An arginine flanked by two valines on a β-strand marked the site studied here on 2-phospho-L-lactate guanylyltransferase from Acidimicrobiales. The binder was a nanobody (VHH), numbered sequentially along its chain rather than by an antibody scheme. However plausible, all structures and binding effects described were computed, not measured.

Target sequence, possibly a single domain of the enzyme: MEAAVLVPIKAFRNAKGRLAPTVSPAARADLARMMAARVLAAARPSTPFVVCDDDDVAAWAGEQGAEVLWTPGLGLNGAVDHAATVVAGKGFDHVVIAHGDLPLATTFEHLITDGVVTLVPDHRLDGTNVQTRPAAVDLPAAYGAGSFRHHLVAALERGLTVRVVTDPLLARDVDTIADLDELGITFGEGGACSGAVS

Starting nanobody: QVQLVESGGGLVQPGGSLRLSCAASGFTFSNLVMNWYRQVPGQGLEWVTSIDTDGSTDYADSVKGRFTVSRDNPKSTVSLQMNSLKPEDTGVYYCMAQGGDGYIEMHWGQGTQVTVSS

Predicted starting complex, target first:
């Protein structure tokens, strides 16, 4: 089974705005790059794709050994839907859609099951940190507040086989100062990140 | 490879009965908490009933006294006896198994349609 891992990534300069009062723009960009690199590394042995519309993200993705799927002007949901269609046309059997801000991610292999839609919610059961599905499945992206329930209901309504996995490593995304504190993430000189994810 | 297959849905008049079944494969069935959920038009996905590994049951207030959940561990099945059916019971009924090795997993079936109408 050949799987593609789609990682949508916003411009690093615009990353993690809720950290803004405390964490400098350069440090937020470095944090975003560090987490995204870990998510791309977790894609192995599956094929990583960066879904983006920013030149700096595209150049960075090349440095990580990831292929770029260029998706200008589509927004997150449109970009995911387009990228999923593209990789299905490339002959992949399965697609993994993973957020780029999962600092504890080490693998997605346990989530890839033939014929099964797998949803991994965040720890609040609100967002969808990872979705996997057969590449031929049409499940419109509905990322945003409440996306876990929206994706679950949409998949069930389509008669798809659905599994939900509450994975403590993949449920952790970073959005607030409290998230940084809980994970022990600190910043070195020049904004370099370190902490529980190292 | 795990699988849940629901059956027994159909069209029934108000006051009638249906018996739903969910066949499980690929699990150690006796270790699972088994659940029924329903998708009611306009009301979203709603919990109906659970049956724990020790056979303990719990029910949503809206179905208590009318619905009975049971399990047959040797046959790896869970059943839902639905009596005194009302139009508001109309929906797609899903079986859900909770369990997993190393993770908490919730496995969903594909659903069976129940329609309560004259």
């Amino acid at each position: 089974m050949e799987a593609a891992v789609l990682v949508p990534i916003k411009a690093f300069r615009n990353a993690k705005g809720r950290l803004a009062p405390t964490v400098s723009p350069a440090a937020r960009a470095d944090l975003a790059r560090m987490m995204a690199a870990r998510v791309l590394a977790a894609a192995r042995p599956s094929t990583p794709f960066v879904v983006c519309d920013d030149d700096d993200v595209a150049a960075w993705a090349g440095e990580q050994g990831a292929e770029v799927l260029w998706t200008p002007g589509l927004g997150l949901n449109g970009a995911v839907d387009h990228a999923a269609t593209v990789v299905a046309g490339k002959g992949f059997d399965h697609v993994v859609i993973a957020h780029g801000d999962l600092p504890l991610a080490t693998t997605f292999e346990h989530l890839i099951t033939d014929g099964v839609v797998t949803l991994v919610p965040d720890h609040r059961l609100d967002g969808t940190n990872v979705q996997t599905r057969p590449a031929a499945v049409d499940l419109p992206a509905a990322y945003g507040a409440g996306s876990f329930r929206h994706h679950l209901v949409a998949a069930l309504e389509r008669g798809l086989t659905v599994r939900v996995v509450t994975d403590p490593l993949l449920a952790r995304d970073v959005d607030t100062i409290a998230d940084l504190d809980e994970l022990g993430i600190t910043f070195g000189e020049g904004g370099a990140c370190s902490g529980a994810v190292s | 490879q795990v699988q849940l297959v629901e059956s027994g849905g159909g069209l029934v008049q108000p006051g009638g009965s249906l018996r739903l079944s969910c066949a499980a494969s690929g699990f150690t069935f006796s270790n699972l908490v088994m659940n029924w959920y329903r998708q009611v038009p306009g009301q979203g996905l709603e919990w109906v009933t659970s049956i724990d590994t020790d056979g303990s049951t719990d029910y949503a207030d809206s179905v208590k006294g009318r619905f009975t959940v049971s399990r047959d561990n040797p046959k790896s099945t869970v059943s839902l006896q639905m009596n005194s059916l009302k139009p508001e019971d109309t929906g797609v009924y899903y079986c859900m198994a909770q369990g997993g090795d190393g993770y908490i997993e919730m496995h969903w079936g594909q659903g069976t349609q129940v329609t309560v109408s004259s």

In the starting model, the nanobody's CDR3 ran along the target strand containing that arginine, R163. Binder residues I104, M106 and W108 formed main-chain hydrogen bonds with target T166, V164 and V162, respectively, as neighboring β-strands do. Binder E105 lay against target V165, H107 against R163, and Y103 against H110, V165, D167 and P168. From the framework, L45, Y94 and W108 together covered the target's helical residues L152, V153 and L156. Each mutant was made from, and compared with, the best design so far, termed the incumbent.

Much weaker binding was computed for I104L with M106D. The original residues had paired with the main chain of target T166 and V164, and M106 had also rested against V164; the mutant could not be placed reliably. Aspartate is a poor strand former and an unsuitable neighbor for valine, a plausible cause, although the two substitutions were not separated.

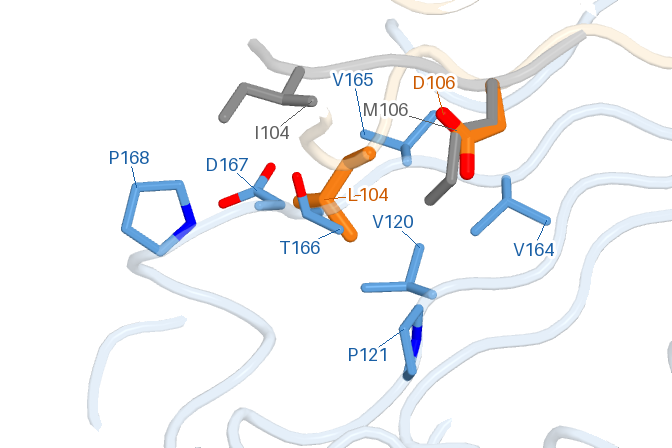
I104L and M106D overlaid on the earlier pose near target V164 and T166, with old side chains gray, new ones orange and target residues blue. Each close-up shows one of several predicted models, with close polar atoms joined by dashes; the text follows the consensus of the predictions, so the two can differ.

As a result of I104M and E105D, predicted affinity fell sharply. Binder I104 had been hydrogen-bonded to target T166 and E105 had touched V165, but the mutant's position was uncertain. Aspartate retained the charge at 105 with less reach and lower strand propensity, either of which might have mattered, as might the methionine.

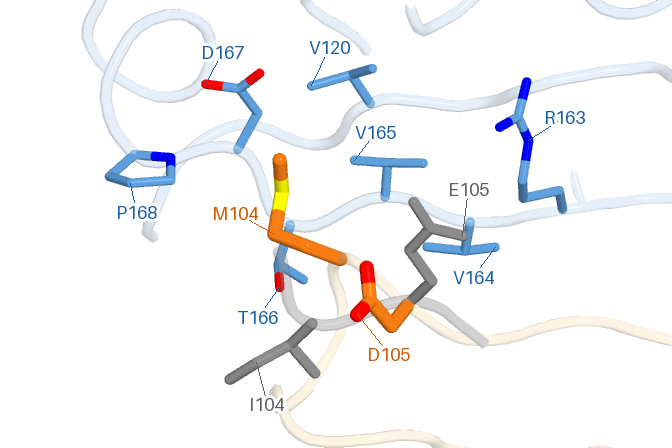
I104M and E105D overlaid on the earlier pose near target R163, V165 and T166.

I104P was evaluated for its effect on binding, and the prediction was strongly unfavorable. No dependable model of the complex emerged. Proline lacks an amide hydrogen and restricts the backbone, so it probably could not reproduce the pairing of binder I104 with target T166.

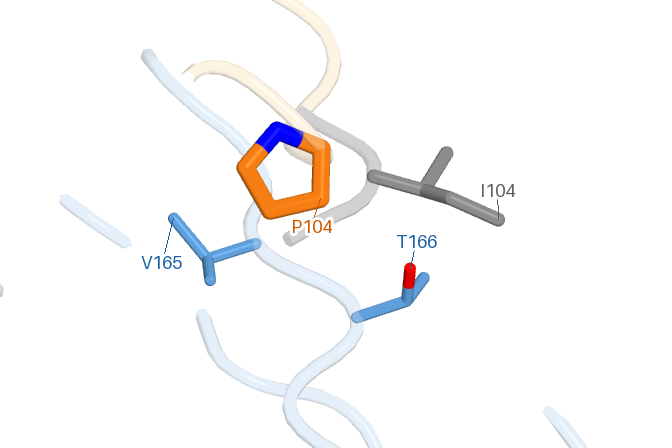
I104P overlaid on the earlier pose beside target V165 and T166.

For Y103N with E105I, the calculation gave far weaker binding. The pair removed the aromatic ring that had lain against target H110, V165, D167 and P168, together with the glutamate beside V165. Isoleucine would ordinarily suit a strand and a valine neighbor, yet the binding geometry was left unresolved, and neither substitution could be blamed individually.

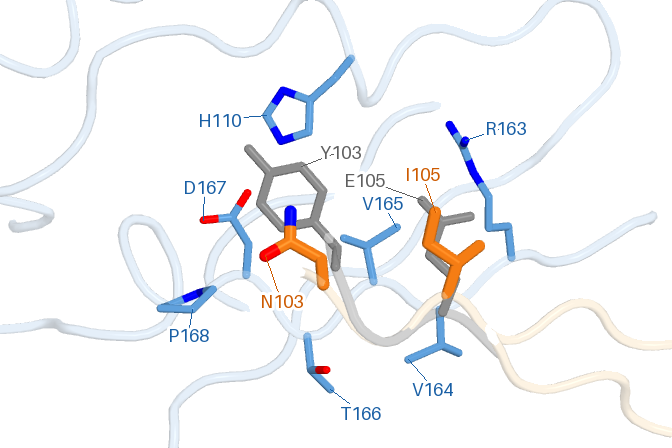
Y103N and E105I with target H110, R163, V165 and P168.

With D101E and Y103S, predicted affinity increased, and this mutant became the incumbent. Binder residue 101 had no persistent target contact as either acid, while S103 only grazed the target from V165 to P168, where tyrosine had packed. These contacts did not explain the gain, but they suggested that the ring was dispensable.

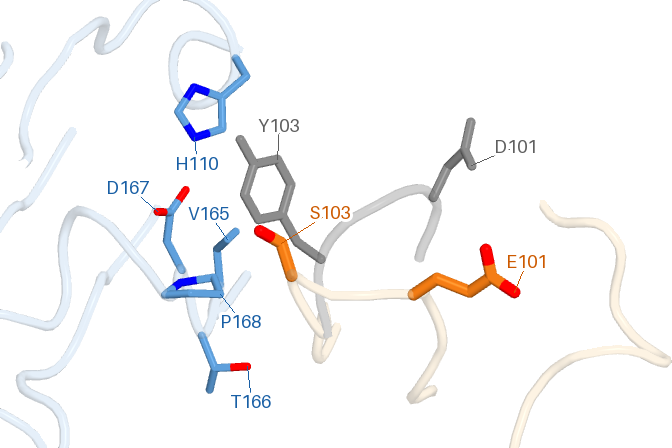
Y103S and D101E, shown with target H110, V165, D167 and P168.

E105G was assessed next, and its predicted effect was highly unfavorable. In the new incumbent, binder E105 formed a salt bridge with target R163 in addition to touching V165. Glycine offered neither charge nor packing surface and would have loosened the backbone, which may explain why the mutant found no convincing placement.

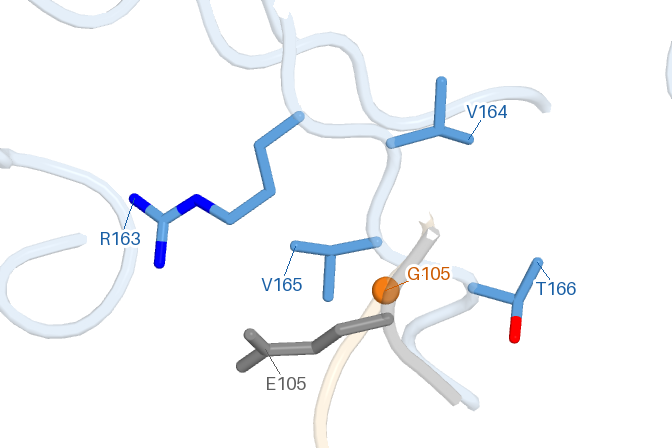
E105G overlaid on the earlier pose near target R163 and V165.

Binding computed for I104P, this time in the S103 background, was again much weaker. The incumbent had preserved the hydrogen bonds from binder I104 to target T166, whereas the proline mutant lacked a trustworthy pose. The repeat supported the inference that this position needed a backbone capable of strand pairing.

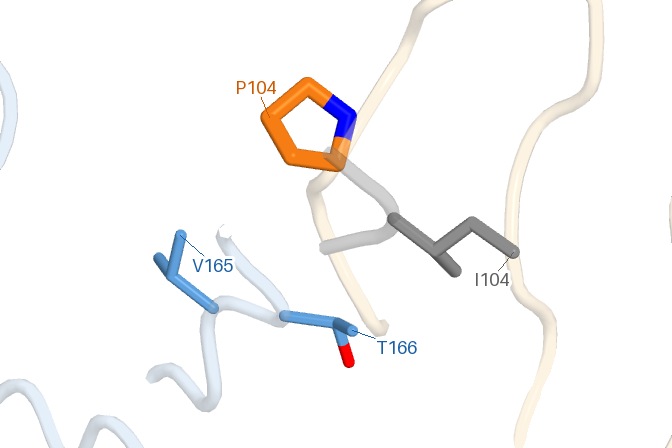
I104P beside target V165 and T166.

As a result of I104D, modelled affinity dropped steeply. The complex became too uncertain to show whether the bonds to target T166 survived. Aspartate could still donate a main-chain hydrogen bond, so its low strand propensity, or its negative charge close in the pairing to target D167, was a likelier cause.

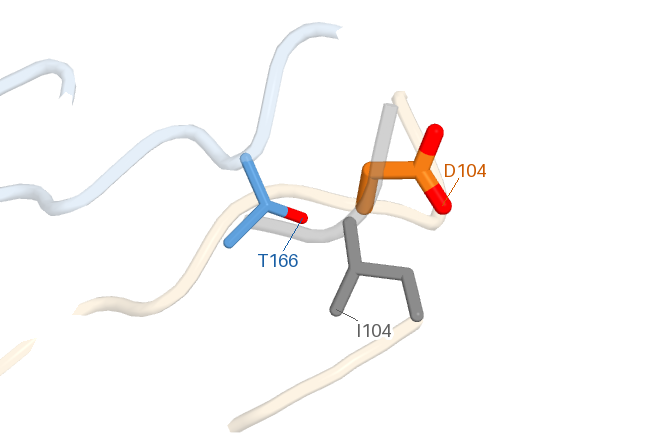
I104D overlaid on the earlier pose beside target T166.

I104Q was evaluated, and the predicted effect was about neutral, leaving the incumbent in place. Glutamine kept the backbone hydrogen bonds that isoleucine had made with target T166 and added side-chain contact with that threonine. Binder position 104 thus appeared not to require a hydrophobic residue, provided that the pairing held.

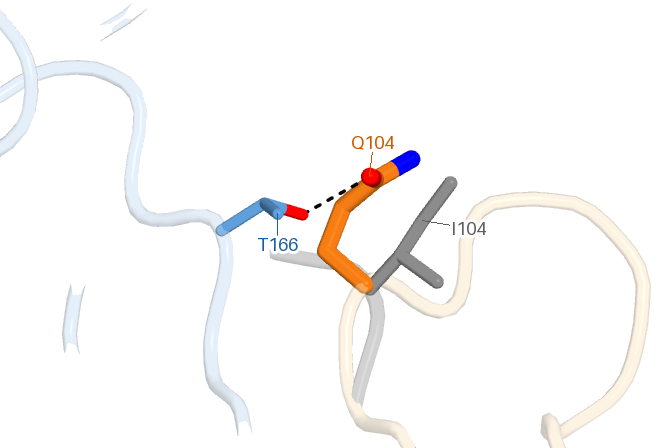
I104Q beside target T166.

Markedly weaker binding was computed for S103R with E105D. Where serine had made only glancing contact, binder R103 lay against target H110, hydrogen-bonded to it and formed a salt bridge with D167. Binder D105, however, lost the salt bridge to target R163 and only brushed the strand. The shorter acid presumably fell short of the arginine, and the new contacts at 103 evidently did not compensate.

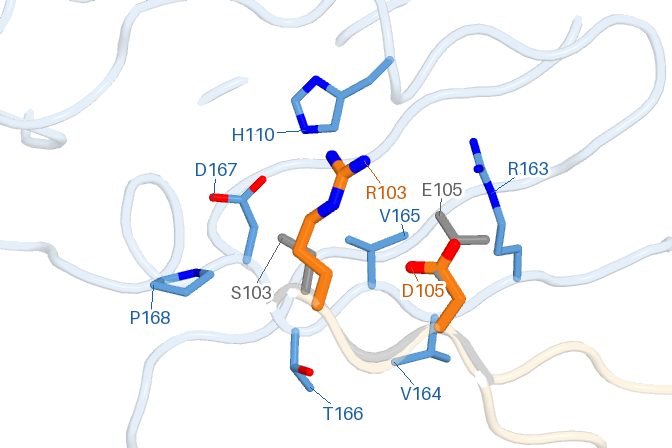
S103R and E105D with target H110, R163, V165 and D167.

Following S103Y and I104T, predicted affinity held roughly steady, and the incumbent was retained. Threonine, β-branched like isoleucine and well suited to strands, maintained the hydrogen bonds to target T166. The tyrosine found no lasting contact in place of serine's marginal ones, and binder E105 ceased to touch target V165, with little apparent net cost.

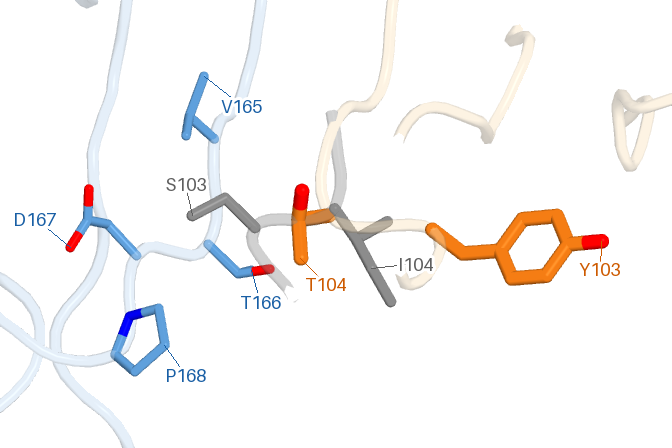
I104T and S103Y with target V165, T166, D167 and P168.

The pair I104H and E105M was examined, and the prediction was strongly unfavorable. Neither the former pairing with target T166 nor any new contact could be established in the uncertain model. Methionine has roughly the reach of glutamate but no charge, so loss of the salt bridge to target R163 was a reasonable suspect, though histidine may have contributed.

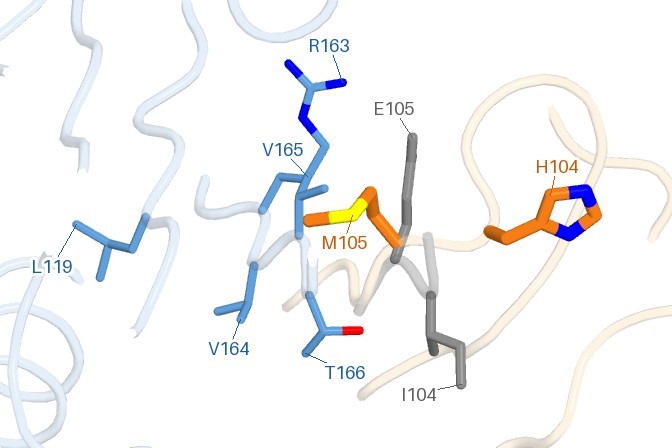
I104H and E105M overlaid on the earlier pose near target R163, V165 and T166.

Tighter binding was computed for G99Y, which was carried forward as the incumbent. Neither glycine nor tyrosine at this CDR3 position made sustained contact with the target, but binder S103 gained a hydrogen bond to the main chain of target T166. The benefit was therefore probably indirect, perhaps because replacing a flexible glycine helped to organize the loop.

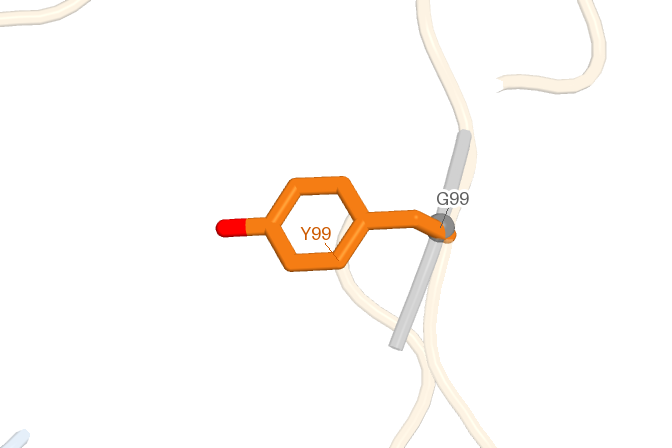
G99Y, with no target residue near enough to be drawn.

As a result of S103T and I104H, predicted affinity decreased. Histidine preserved the backbone bonds of binder position 104 to target T166, but T103 lost the hydrogen bond that serine had made and had no stable contact of its own. Threonine's extra methyl group may have displaced the hydroxyl, although a cost from histidine could not be excluded.

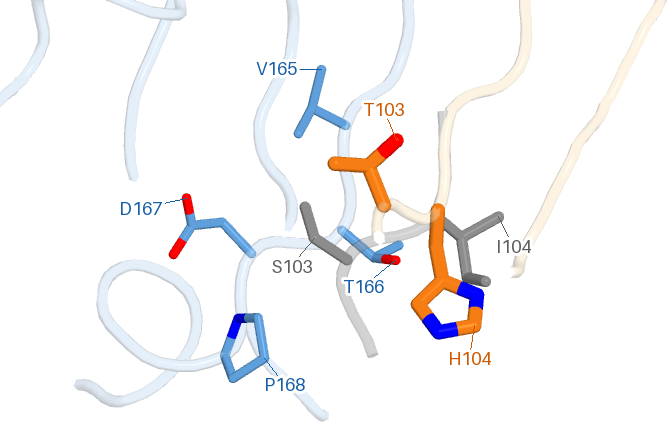
I104H and S103T with target V165, T166, D167 and P168.

E105L was evaluated, and its computed effect on binding was highly unfavorable. Leucine might have packed against target V165 as the glutamate had, but it could not pair with the charge of R163, and no reliable complex was obtained. Hydrophobic surface seemed an inadequate replacement for the carboxylate.

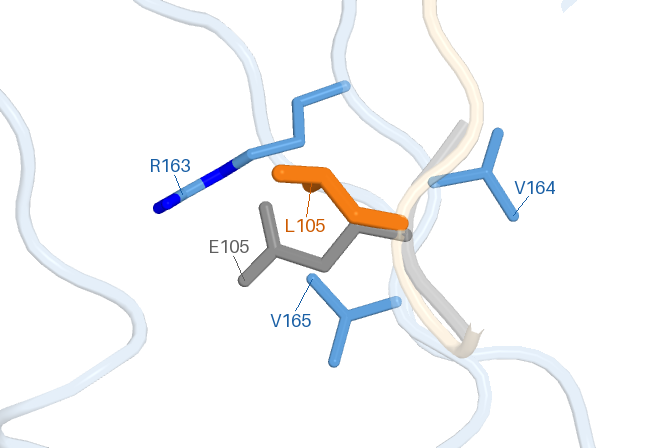
E105L with target R163, V164 and V165.

For G102F with I104T, computed binding was far weaker. Binder G102 had only skimmed target T166 and P168, next to the pairing made by I104, and the mutant could not be positioned with confidence. Because threonine had been tolerated at 104 in another background, suspicion fell on phenylalanine, which may have been too bulky or unable to adopt glycine's backbone angles.

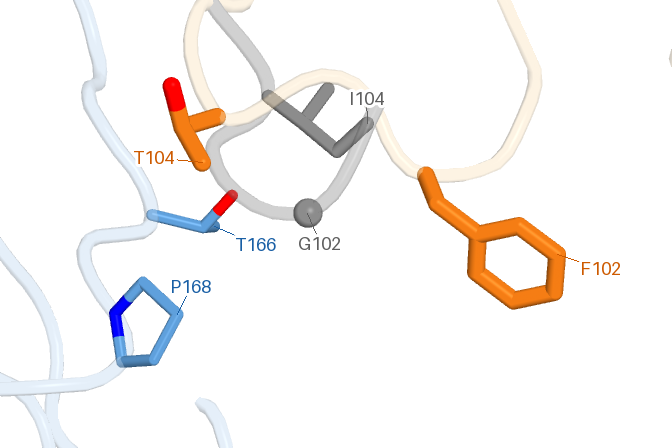
I104T and G102F with target T166 and P168.

With E105Y, predicted affinity decreased greatly. The salt bridge to target R163 and the contact with V165 gave way to an ill-defined complex. Although an aromatic ring can stack on arginine, tyrosine did no better than glycine or leucine, consistent with a need for a long, negatively charged side chain at binder position 105.

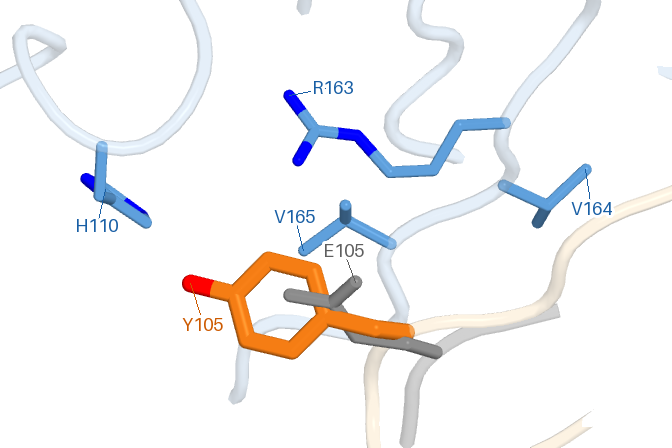
E105Y with target H110, R163, V164 and V165.

S103Y and H107W were evaluated together, and the prediction was favorable, making this mutant the incumbent. Binder W107 retained histidine's contact with target R163 and extended to V116, as suits a larger, more hydrophobic ring. Binder Y103 exchanged serine's hydrogen bond to target T166 for packing against H110, V165 and D167. Meanwhile, binder I104 lost a hydrogen bond to T166 while keeping its main-chain pairing, and E105 no longer touched V165. The added aromatic packing plausibly outweighed these losses, but the share of each ring was undetermined.

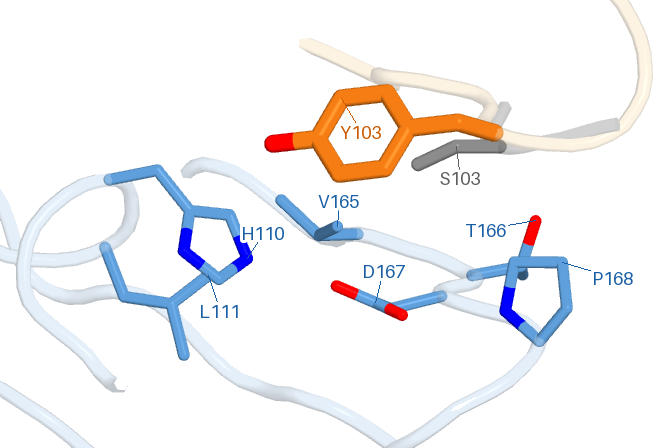
S103Y with target H110, V165, D167 and P168.

This mutant was the best design overall, with a confidently modelled interface and much stronger predicted binding than the starting nanobody. It differed from the start by G99Y, D101E and H107W, position 103 having returned to tyrosine.

Final nanobody: QVQLVESGGGLVQPGGSLRLSCAASGFTFSNLVMNWYRQVPGQGLEWVTSIDTDGSTDYADSVKGRFTVSRDNPKSTVSLQMNSLKPEDTGVYYCMAQYGEGYIEMWWGQGTQVTVSS

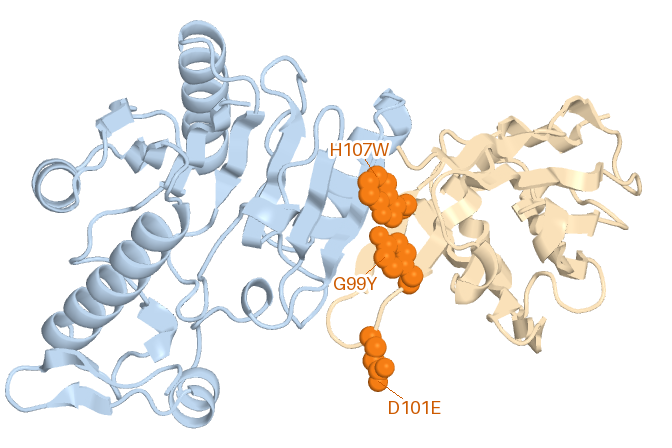
The final complex, with the target pale blue, the binder pale orange and side chains that differ from the start as orange spheres.

Taken together, the predictions favored a binder that paired as a strand with target V162, V164 and T166, through binder W108, M106 and I104. The clearest side-chain preference was for glutamate at binder position 105, opposite target R163: every mutant that replaced it, even with aspartate, fared far worse. Position 104 was more permissive, accepting glutamine and, in one pairing, threonine. Position 103 served with either serine or tyrosine, depending on its neighbors. The best design also had tryptophan at 107, against target V116 and R163, and tyrosine at 99, away from the interface. Its hydrophobic framework residues L45, Y94 and W108 covered the target's L152, V153 and L156, though they were never varied. The predictions argued against proline or aspartate at 104 and against shortening or neutralizing E105 and, less certainly because they were tested only in pairs, against aspartate at 106 and a bulky residue at 102.